# Fitting a minibinder to a GreA/GreB domain protein

The surface covered in this study runs from a pair of helices onto a neighbouring group of strands and loops. It belongs to a transcription elongation factor GreA/GreB C-terminal domain-containing protein from Candidatus Yanofskybacteria. The binder is a 64-residue miniprotein.

Target sequence: MDKQKIIDLLLTKLREVRTATIKSYEGYKKASAEAPGAMQSHSDTSKFQIGILADSAMQRVQNIDQLIAVLRQIKTSQNSENKSIQVGTLVQTEENGKMIYFFITPEGAGGQKFESDDIRIQTISINSLMGKAMFSKKAGQEVEIQVPAGIKRFKILSIQ

Starting binder: MNKSQILTEVIYEAARSSPKEKKRINDIYTGKDPLWLSDKELEDIAKALGLEEKYKKAVKKVFN

Co-folded model of the target and the binder:
Amino acid sequence: MDKQKIIDLLLTKLREVRTATIKSYEGYKKASAEAPGAMQSHSDTSKFQIGILADSAMQRVQNIDQLIAVLRQIKTSQNSENKSIQVGTLVQTEENGKMIYFFITPEGAGGQKFESDDIRIQTISINSLMGKAMFSKKAGQEVEIQVPAGIKRFKILSIQ
Amino acid sequence: MNKSQILTEVIYEAARSSPKEKKRINDIYTGKDPLWLSDKELEDIAKALGLEEKYKKAVKKVFN
Repeated sequence: MDKQKIIDLLLTKLREVRTATIKSYEGYKKASAEAPGAMQSHSDTSKFQIGILADSAMQRVQNIDQLIAVLRQIKTSQNSENKSIQVGTLVQTEENGKMIYFFITPEGAGGQKFESDDIRIQTISINSLMGKAMFSKKAGQEVEIQVPAGIKRFKILSIQ
Repeated sequence: MNKSQILTEVIYEAARSSPKEKKRINDIYTGKDPLWLSDKELEDIAKALGLEEKYKKAVKKVFN
């Protein structure tokens, strides 16, 4: 499993989301400029509300750029002996005989699913339910999490 | 019911309003499981979609 390939796939996805977000910003900005309310109407919410959406979209672009910068700094050449799970860690696990790889991300980059060479990788945010359960664990340990349907158990097989 | 399921229901209700709204939402949010996302990430998705108030109200109904 090549951790750099996973980081590159995630960066590609983040750049796609960034592009879509810029397009949304441009659309909101155009809609705001064209919205009725060119008068200084204090309660004209159409133009004001669209402007808030544009500002939110630009903030999301900035957050994505920050994520990209952090991901680009993750080192991929690491000693796996005695390694504990943290941001930037690739974790090989087993649930009920099925192999699942998790990549631990900073806040904002979780929830992506990739398939590479018939291997399934799931990104999980460090502050998610699963990320918190895995944090600081080591190979050989087991993680249990409570979900509405019961308990999910994952055995940690290896850490990169 | 967890917060990701709540957000999903809020999103589905909004997406039913028009094909254009459905496409916009799908470009931003695609079937994510709460096990992988933080509470803040779920709120940020709701905010990005313009659904933050509806989401927070629905969360209060479940967890009040």

Every structure and every verdict on binding here comes from computation, not from experiment. Each variant is made from the incumbent, the best design so far, and compared with it. Edits always refer to binder residues. The starting design is the first incumbent, and it cannot be placed on the target with confidence.

## 1. Lys32→Leu + Ser38→Lys

This pair of loop edits is predicted to be damaging. One replaces a positive charge with a hydrophobic group, and the other puts a long, charged chain in place of a small hydroxyl. Neither design has a reliable binding mode, so contacts cannot explain the difference. The starting design stays.

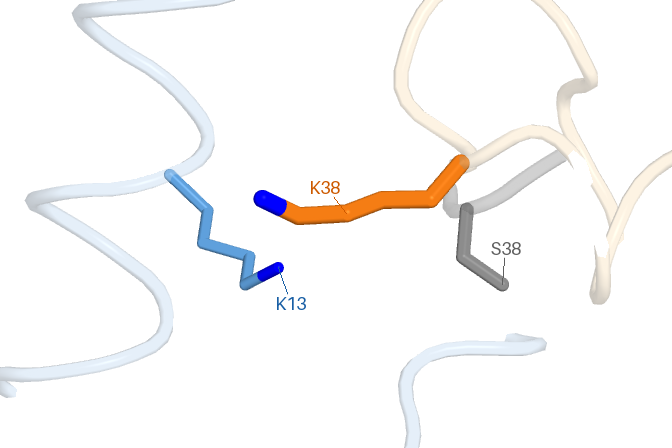
Ser38→Lys near target Lys13, with the old binder laid onto the new pose; in all close-ups the old side chain is gray, the new one orange and target residues blue. Throughout, dashed lines are the polar contacts of just the one model drawn; only those that persist from model to model count as bonds in the text.

## 2. Thr30→Pro

The variant ranks about level with the incumbent. Proline restricts the backbone and can stiffen a loop, but the binder's placement remains uncertain with either residue, leaving no interface to interpret. The edit is not kept.

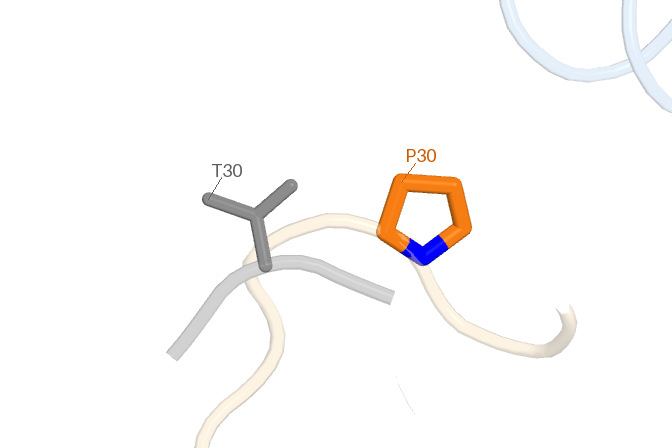
Thr30→Pro, with no target residue close enough to be drawn.

## 3. Thr8→Tyr + Trp36→Phe

The variant outperforms the incumbent in silico, and a defined binding mode appears for the first time. Tyr8, on the binder's first helix, packs against target Pro148. Phe36, in a loop, settles among target Phe102, Gln122, Ile124 and Met130, while its backbone hydrogen-bonds to that of target Ser125.

Aromatic rings pair well with proline, and the largely hydrophobic site around Phe36 may accommodate a phenyl ring more easily than a bulky indole. Either edit could be responsible for the gain, and both are carried forward.

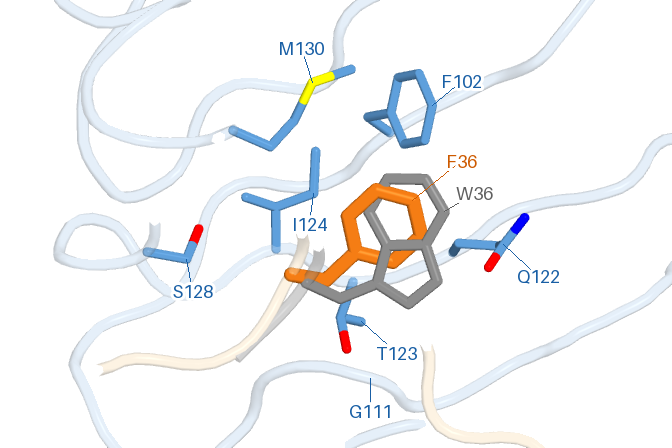
Trp36→Phe among target Phe102, Gln122, Ile124 and Met130.

## 4. Phe36→Glu + Leu37→Asp

These edits are expected to hurt badly. In the incumbent, Phe36 fills its hydrophobic site and the adjacent Leu37 lies against target Gly110. With acids at both positions, the model no longer finds a dependable pose. Burying carboxylates means stripping away their water, a plausible cost here, though the two edits cannot be judged separately. Both are dropped.

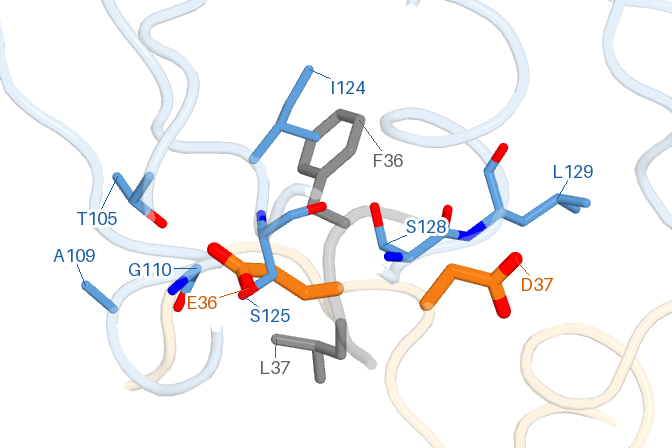
Phe36→Glu + Leu37→Asp near target Gly110, Ile124 and Ser125, with the variant laid onto the earlier design's pose.

## 5. Arg24→Tyr + Ile28→Met

The variant is predicted to bind more tightly. Neither original residue, both on the binder's second helix, has a persistent contact with the target. Tyr24 now packs on target Leu53 and hydrogen-bonds to Ser56. Met28 reaches target Thr21, Ser24 and Ala57, and forms a backbone hydrogen bond with Arg60.

Nearby, binder Tyr29 comes to rest on target Arg60, and Thr30 on target Val17. There are costs: binder Lys32 approaches the like charge of Arg60, Leu35 loses a backbone hydrogen bond to target Ser128, and Ser38 leaves target Glu107. The gain probably comes from engaging the target's helices with a broad ring and a flexible nonpolar chain. This variant becomes the incumbent.

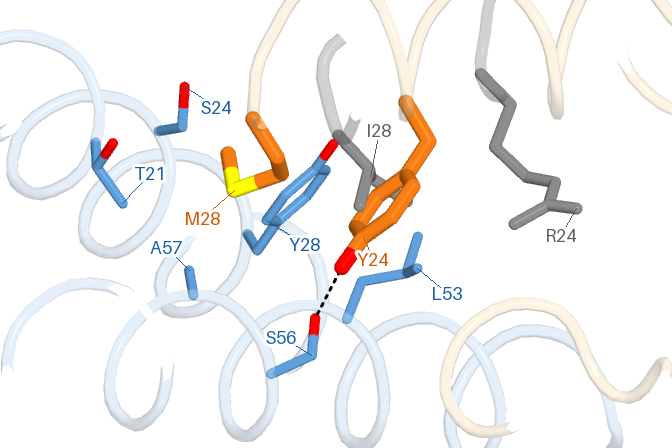
Arg24→Tyr + Ile28→Met beside target Thr21, Ser24, Leu53, Ser56 and Ala57, with the old binder laid onto the new pose.

## 6. Thr30→Pro

On the present incumbent, this edit is predicted to be advantageous. Proline packs against target Val17, as threonine does. Around it, binder Asp27 gains a hydrogen bond to target Tyr28, Lys20 meets target Asp44, and Tyr24 trades its hydrogen bond to target Ser56 for packing.

Proline may hold the loop in a useful shape while presenting a nonpolar ring to the valine. The same edit makes no difference in variant 2, which suggests that it pays only once the surrounding interface exists. Pro30 is kept.

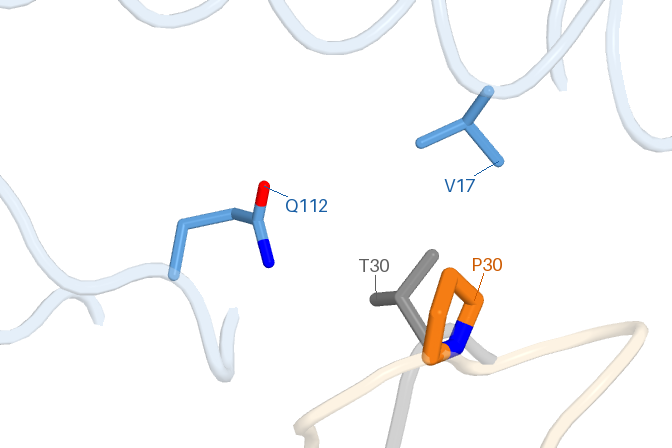
Thr30→Pro with target Val17 and Gln112.

## 7. Tyr8→Met + Lys20→Leu

The pair is predicted to be tolerated, with no clear gain. Tyr8 spans target Leu129 and Pro148, whereas methionine retains only Leu129. On the second helix, Leu20 exchanges lysine's contact with target Asp44 for packing on Gln49 and Leu53.

Binder Tyr12 also loses target Pro148, Glu41 loses its packing on target Gly108, and the backbone bond from Phe36 to target Ser125 disappears. The new hydrophobic contact may offset these losses. The incumbent is unchanged.

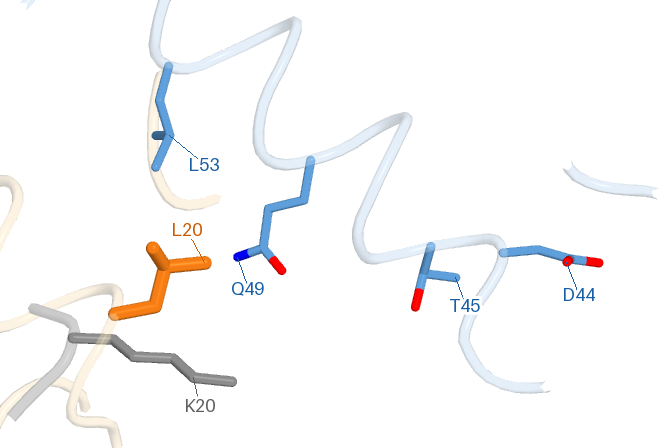
Lys20→Leu near target Asp44, Gln49 and Leu53.

## 8. Glu43→Ile

The ranking hardly moves. Position 43, on the binder's third helix, makes no lasting contact with the target as either residue, so the added hydrophobic surface has no partner. Binder Lys20 loses its contact with target Asp44, apparently at little cost. Glu43 stays.

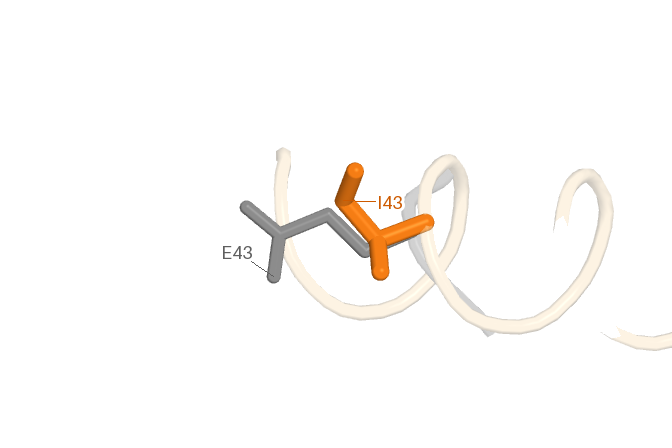
Glu43→Ile, with no target residue within drawing range.

## 9. Tyr12→Phe + Asp39→Glu

Although both edits are chemically conservative, the variant ranks far lower. Tyr12, on the first helix, packs on target Pro148, but phenylalanine has no stable contact. On the third helix, Glu39 preserves aspartate's salt bridge to target Lys132 and its backbone hydrogen bond to Asn127.

Binder Tyr8 also loses target Leu129, Leu35 loses target Ile145, and Lys20 loses target Asp44, while Lys32 gains a hydrogen bond to the backbone of target Gly108. The missing hydroxyl or the longer acid may shift the binder enough to loosen its hydrophobic packing. Neither edit is retained.

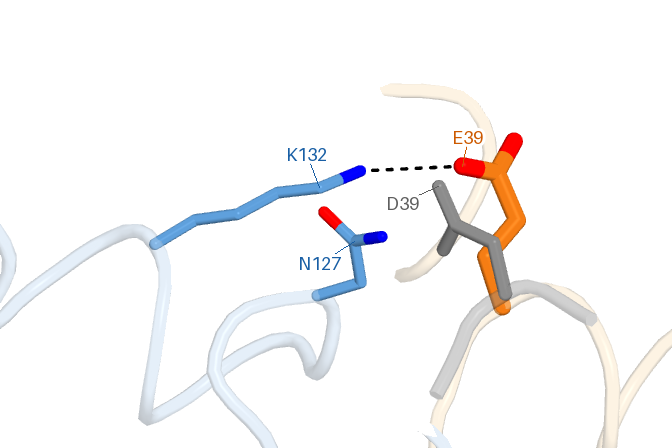
Asp39→Glu with target Asn127 and Lys132.

## 10. Gln5→Tyr + Lys32→Ser

Together these edits are expected to help. Gln5, on the first helix, hydrogen-bonds to the backbone of target Gln146; tyrosine instead packs on both Gln146 and Leu129. In the loop, Lys32 bonds to the backbone of target Gly110 but sits near the positive Arg60. Serine removes that pairing of like charges, keeps the packing on target Gly111 and bonds to its backbone.

Binder Ser38 regains target Glu107, while Glu41 escapes that residue's like charge and bonds to target Ser125. Lys20 leaves target Asp44. Broader packing and reduced repulsion are both plausible contributors, and both edits join the incumbent.

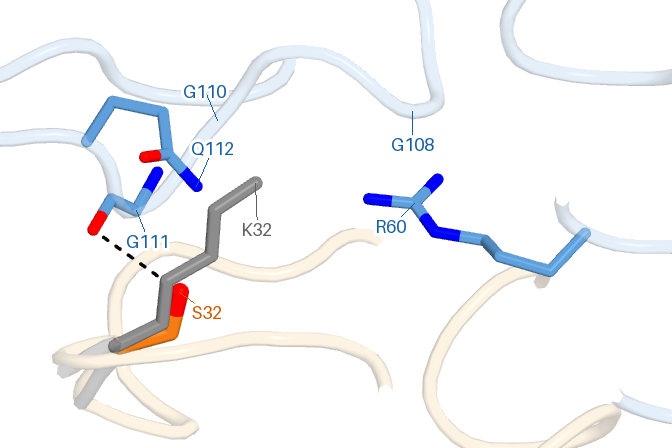
Lys32→Ser near target Arg60, Gly110 and Gly111.

## 11. Pro30→Ile + Asp39→Glu

This variant underperforms sharply in silico. Ile30 still touches target Val17 but lacks proline's backbone constraint. Glu39 keeps the salt bridge to target Lys132, yet loses the backbone bond to Asn127. Binder Glu41 loses its bond to target Ser125, and binder Met28 gains packing on target Tyr28.

Both variants carrying Glu39 fare very poorly, which casts suspicion on the longer acid, although it is never tested alone. Pro30 and Asp39 remain.

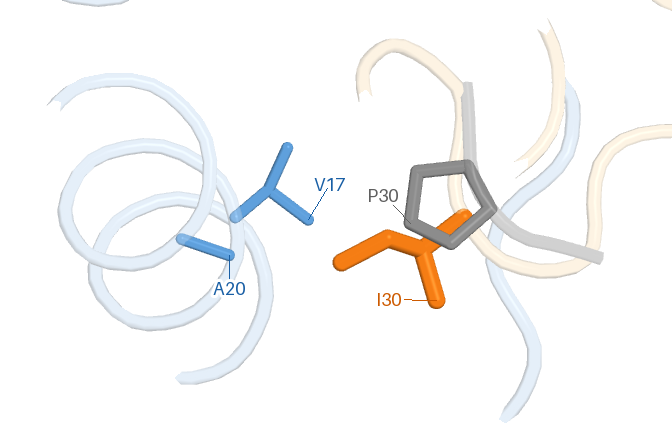
Pro30→Ile beside target Val17 and Ala20.

## 12. Tyr29→Lys

This single loop edit is predicted to be severely damaging. Lysine still lies against target Arg60, but it puts a positive charge where tyrosine offers an aromatic face, a good partner for a guanidinium group.

The neighbours shift too. Binder Met28 leaves target Thr21 and Ala57 for Leu53, and Tyr24 loses target Tyr28. Added packing of binder Tyr5 on target Val147 and Pro148 does not compensate. The ring probably helps seat this segment on the target's helices, and Tyr29 stays.

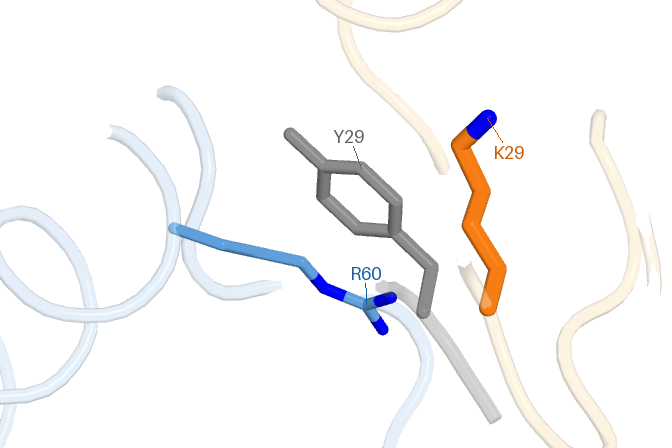
Tyr29→Lys against target Arg60.

## 13. Tyr12→Met + Phe36→Tyr

The variant is predicted to bind much more weakly. Its position on the target becomes uncertain, whereas the incumbent has Tyr12 on target Pro148 and Phe36 in its hydrophobic site. An added hydroxyl may be hard to accommodate beside target Ile124 and Met130, and methionine may be a poor substitute for a ring against proline. Either could explain the result, and both are discarded.

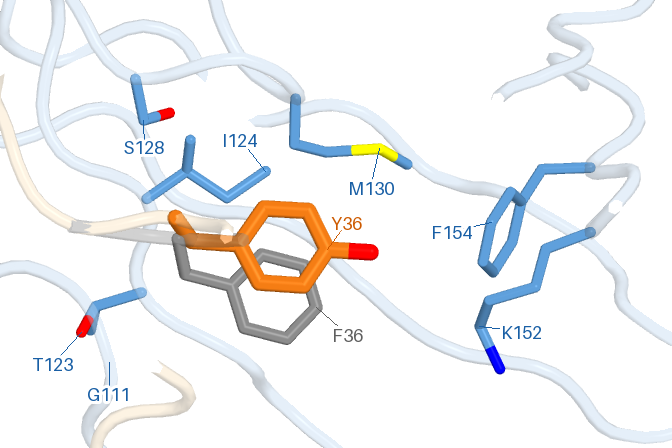
Phe36→Tyr near target Ile124, Met130 and Phe154, with the variant laid onto the earlier design's pose.

## 14. Glu9→Leu + Glu41→Asp

The variant ranks higher. Glu9 has no regular partner on the target, but leucine joins its first-helix neighbours Tyr8 and Tyr12 around target Pro148. On the third helix, Asp41 keeps the hydrogen bond to the backbone of target Gly108, while giving up glutamate's packing there and its bond to target Ser125.

Fuller hydrophobic cover of the proline is an attractive explanation, but the shorter acid may also contribute. Both edits are carried forward.

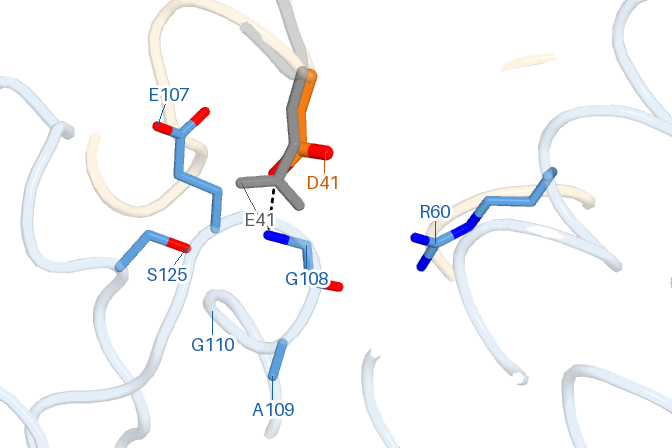
Glu41→Asp near target Glu107, Gly108 and Ser125.

## 15. Met28→Asp + Phe36→Gln

A large loss of affinity is predicted. In the incumbent, Met28 packs on target Thr21, Ala57 and Arg60, and Phe36 occupies the site by target Phe102. With polar residues at both positions, no convincing pose remains. Aspartate could in principle pair with Arg60, but removing nonpolar bulk from both sites probably outweighs any such benefit. The incumbent stands.

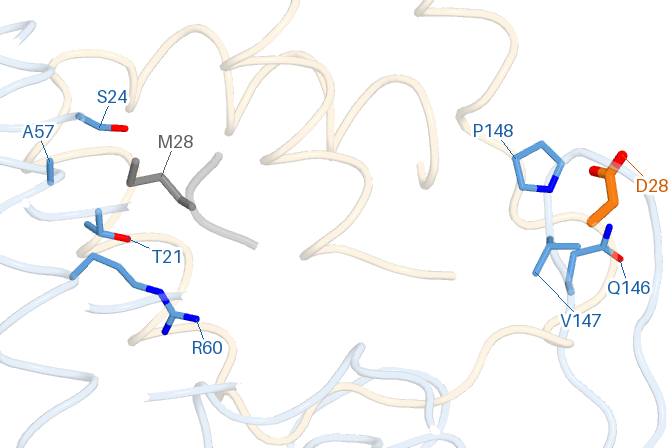
Met28→Asp near target Thr21, Ala57 and Arg60, with the variant laid onto the earlier design's pose.

## 16. Leu9→Phe + Asp39→Ala

These edits are expected to hurt. Phe9 packs on target Pro148 as leucine does, finding no new partner. Ala39 loses both the salt bridge to target Lys132 and the backbone bond to Asn127, which it now only grazes. Binder Ser38 also loses its hydrogen bond to target Glu107 and its packing on Asn127. The weakened polar network is the likelier cause, though Phe9 cannot be cleared. Neither edit is kept.

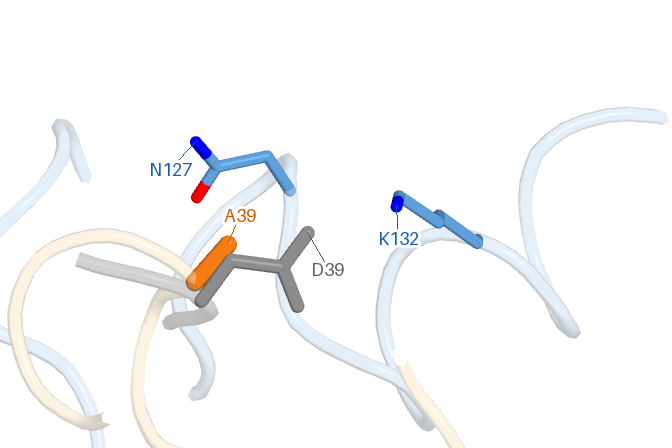
Asp39→Ala with target Asn127 and Lys132.

## The resulting design

Variant 14 is the best overall. It ranks far above the starting design and has a confidently predicted interface. It carries Gln5→Tyr + Thr8→Tyr + Glu9→Leu + Arg24→Tyr + Ile28→Met + Thr30→Pro + Lys32→Ser + Trp36→Phe + Glu41→Asp.

Final binder: MNKSYILYLVIYEAARSSPKEKKYINDMYPGSDPLFLSDKDLEDIAKALGLEEKYKKAVKKVFN

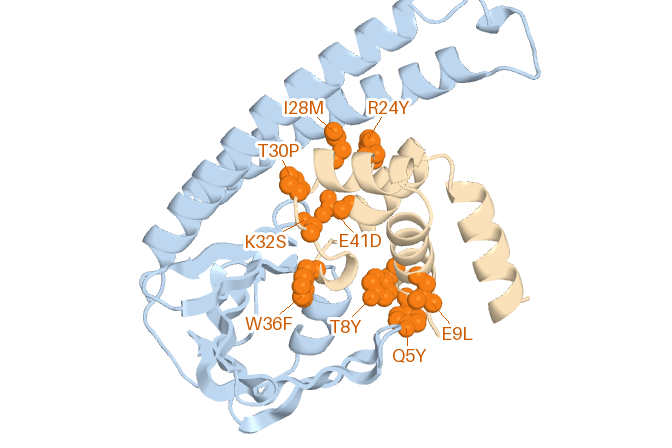
The final complex, with the target pale blue, the binder pale orange and the side chains that differ from the start as orange spheres.

## What this target wants from a binder

The predictions favor hydrophobic contact in three regions. Binder Phe36 fills the site formed by target Phe102, Gln122, Ile124 and Met130. Aromatic and aliphatic side chains at binder positions 5, 8, 9 and 12 cover target Leu129 and Pro148, with Leu35 nearby on target Leu129, Ile145 and Val147. On the target's helices, the favored set is Tyr24 against Leu53, Met28 against Thr21 and Ala57, Tyr29 against Arg60, and Pro30 against Val17.

Between and around these regions, short polar side chains are favored: binder Ser32 at target Gly111, Ser38 at Glu107, Asp39 at Lys132 and Asp41 at Gly108. Backbone hydrogen bonds from binder positions 35, 36 and 39 to target Met130, Ser125 and Asn127 complete the fit.

The predictions argue against a positive charge facing target Arg60, polar replacements at binder positions 28 and 36, lengthening or removing the acid at 39, and replacing Tyr12. Hydrophobic bulk away from the interface, as at position 43, brings no predicted benefit. Most of these preferences rest on paired edits; only the benefit of Pro30 and the advantage of tyrosine over lysine at 29 are isolated by single edits.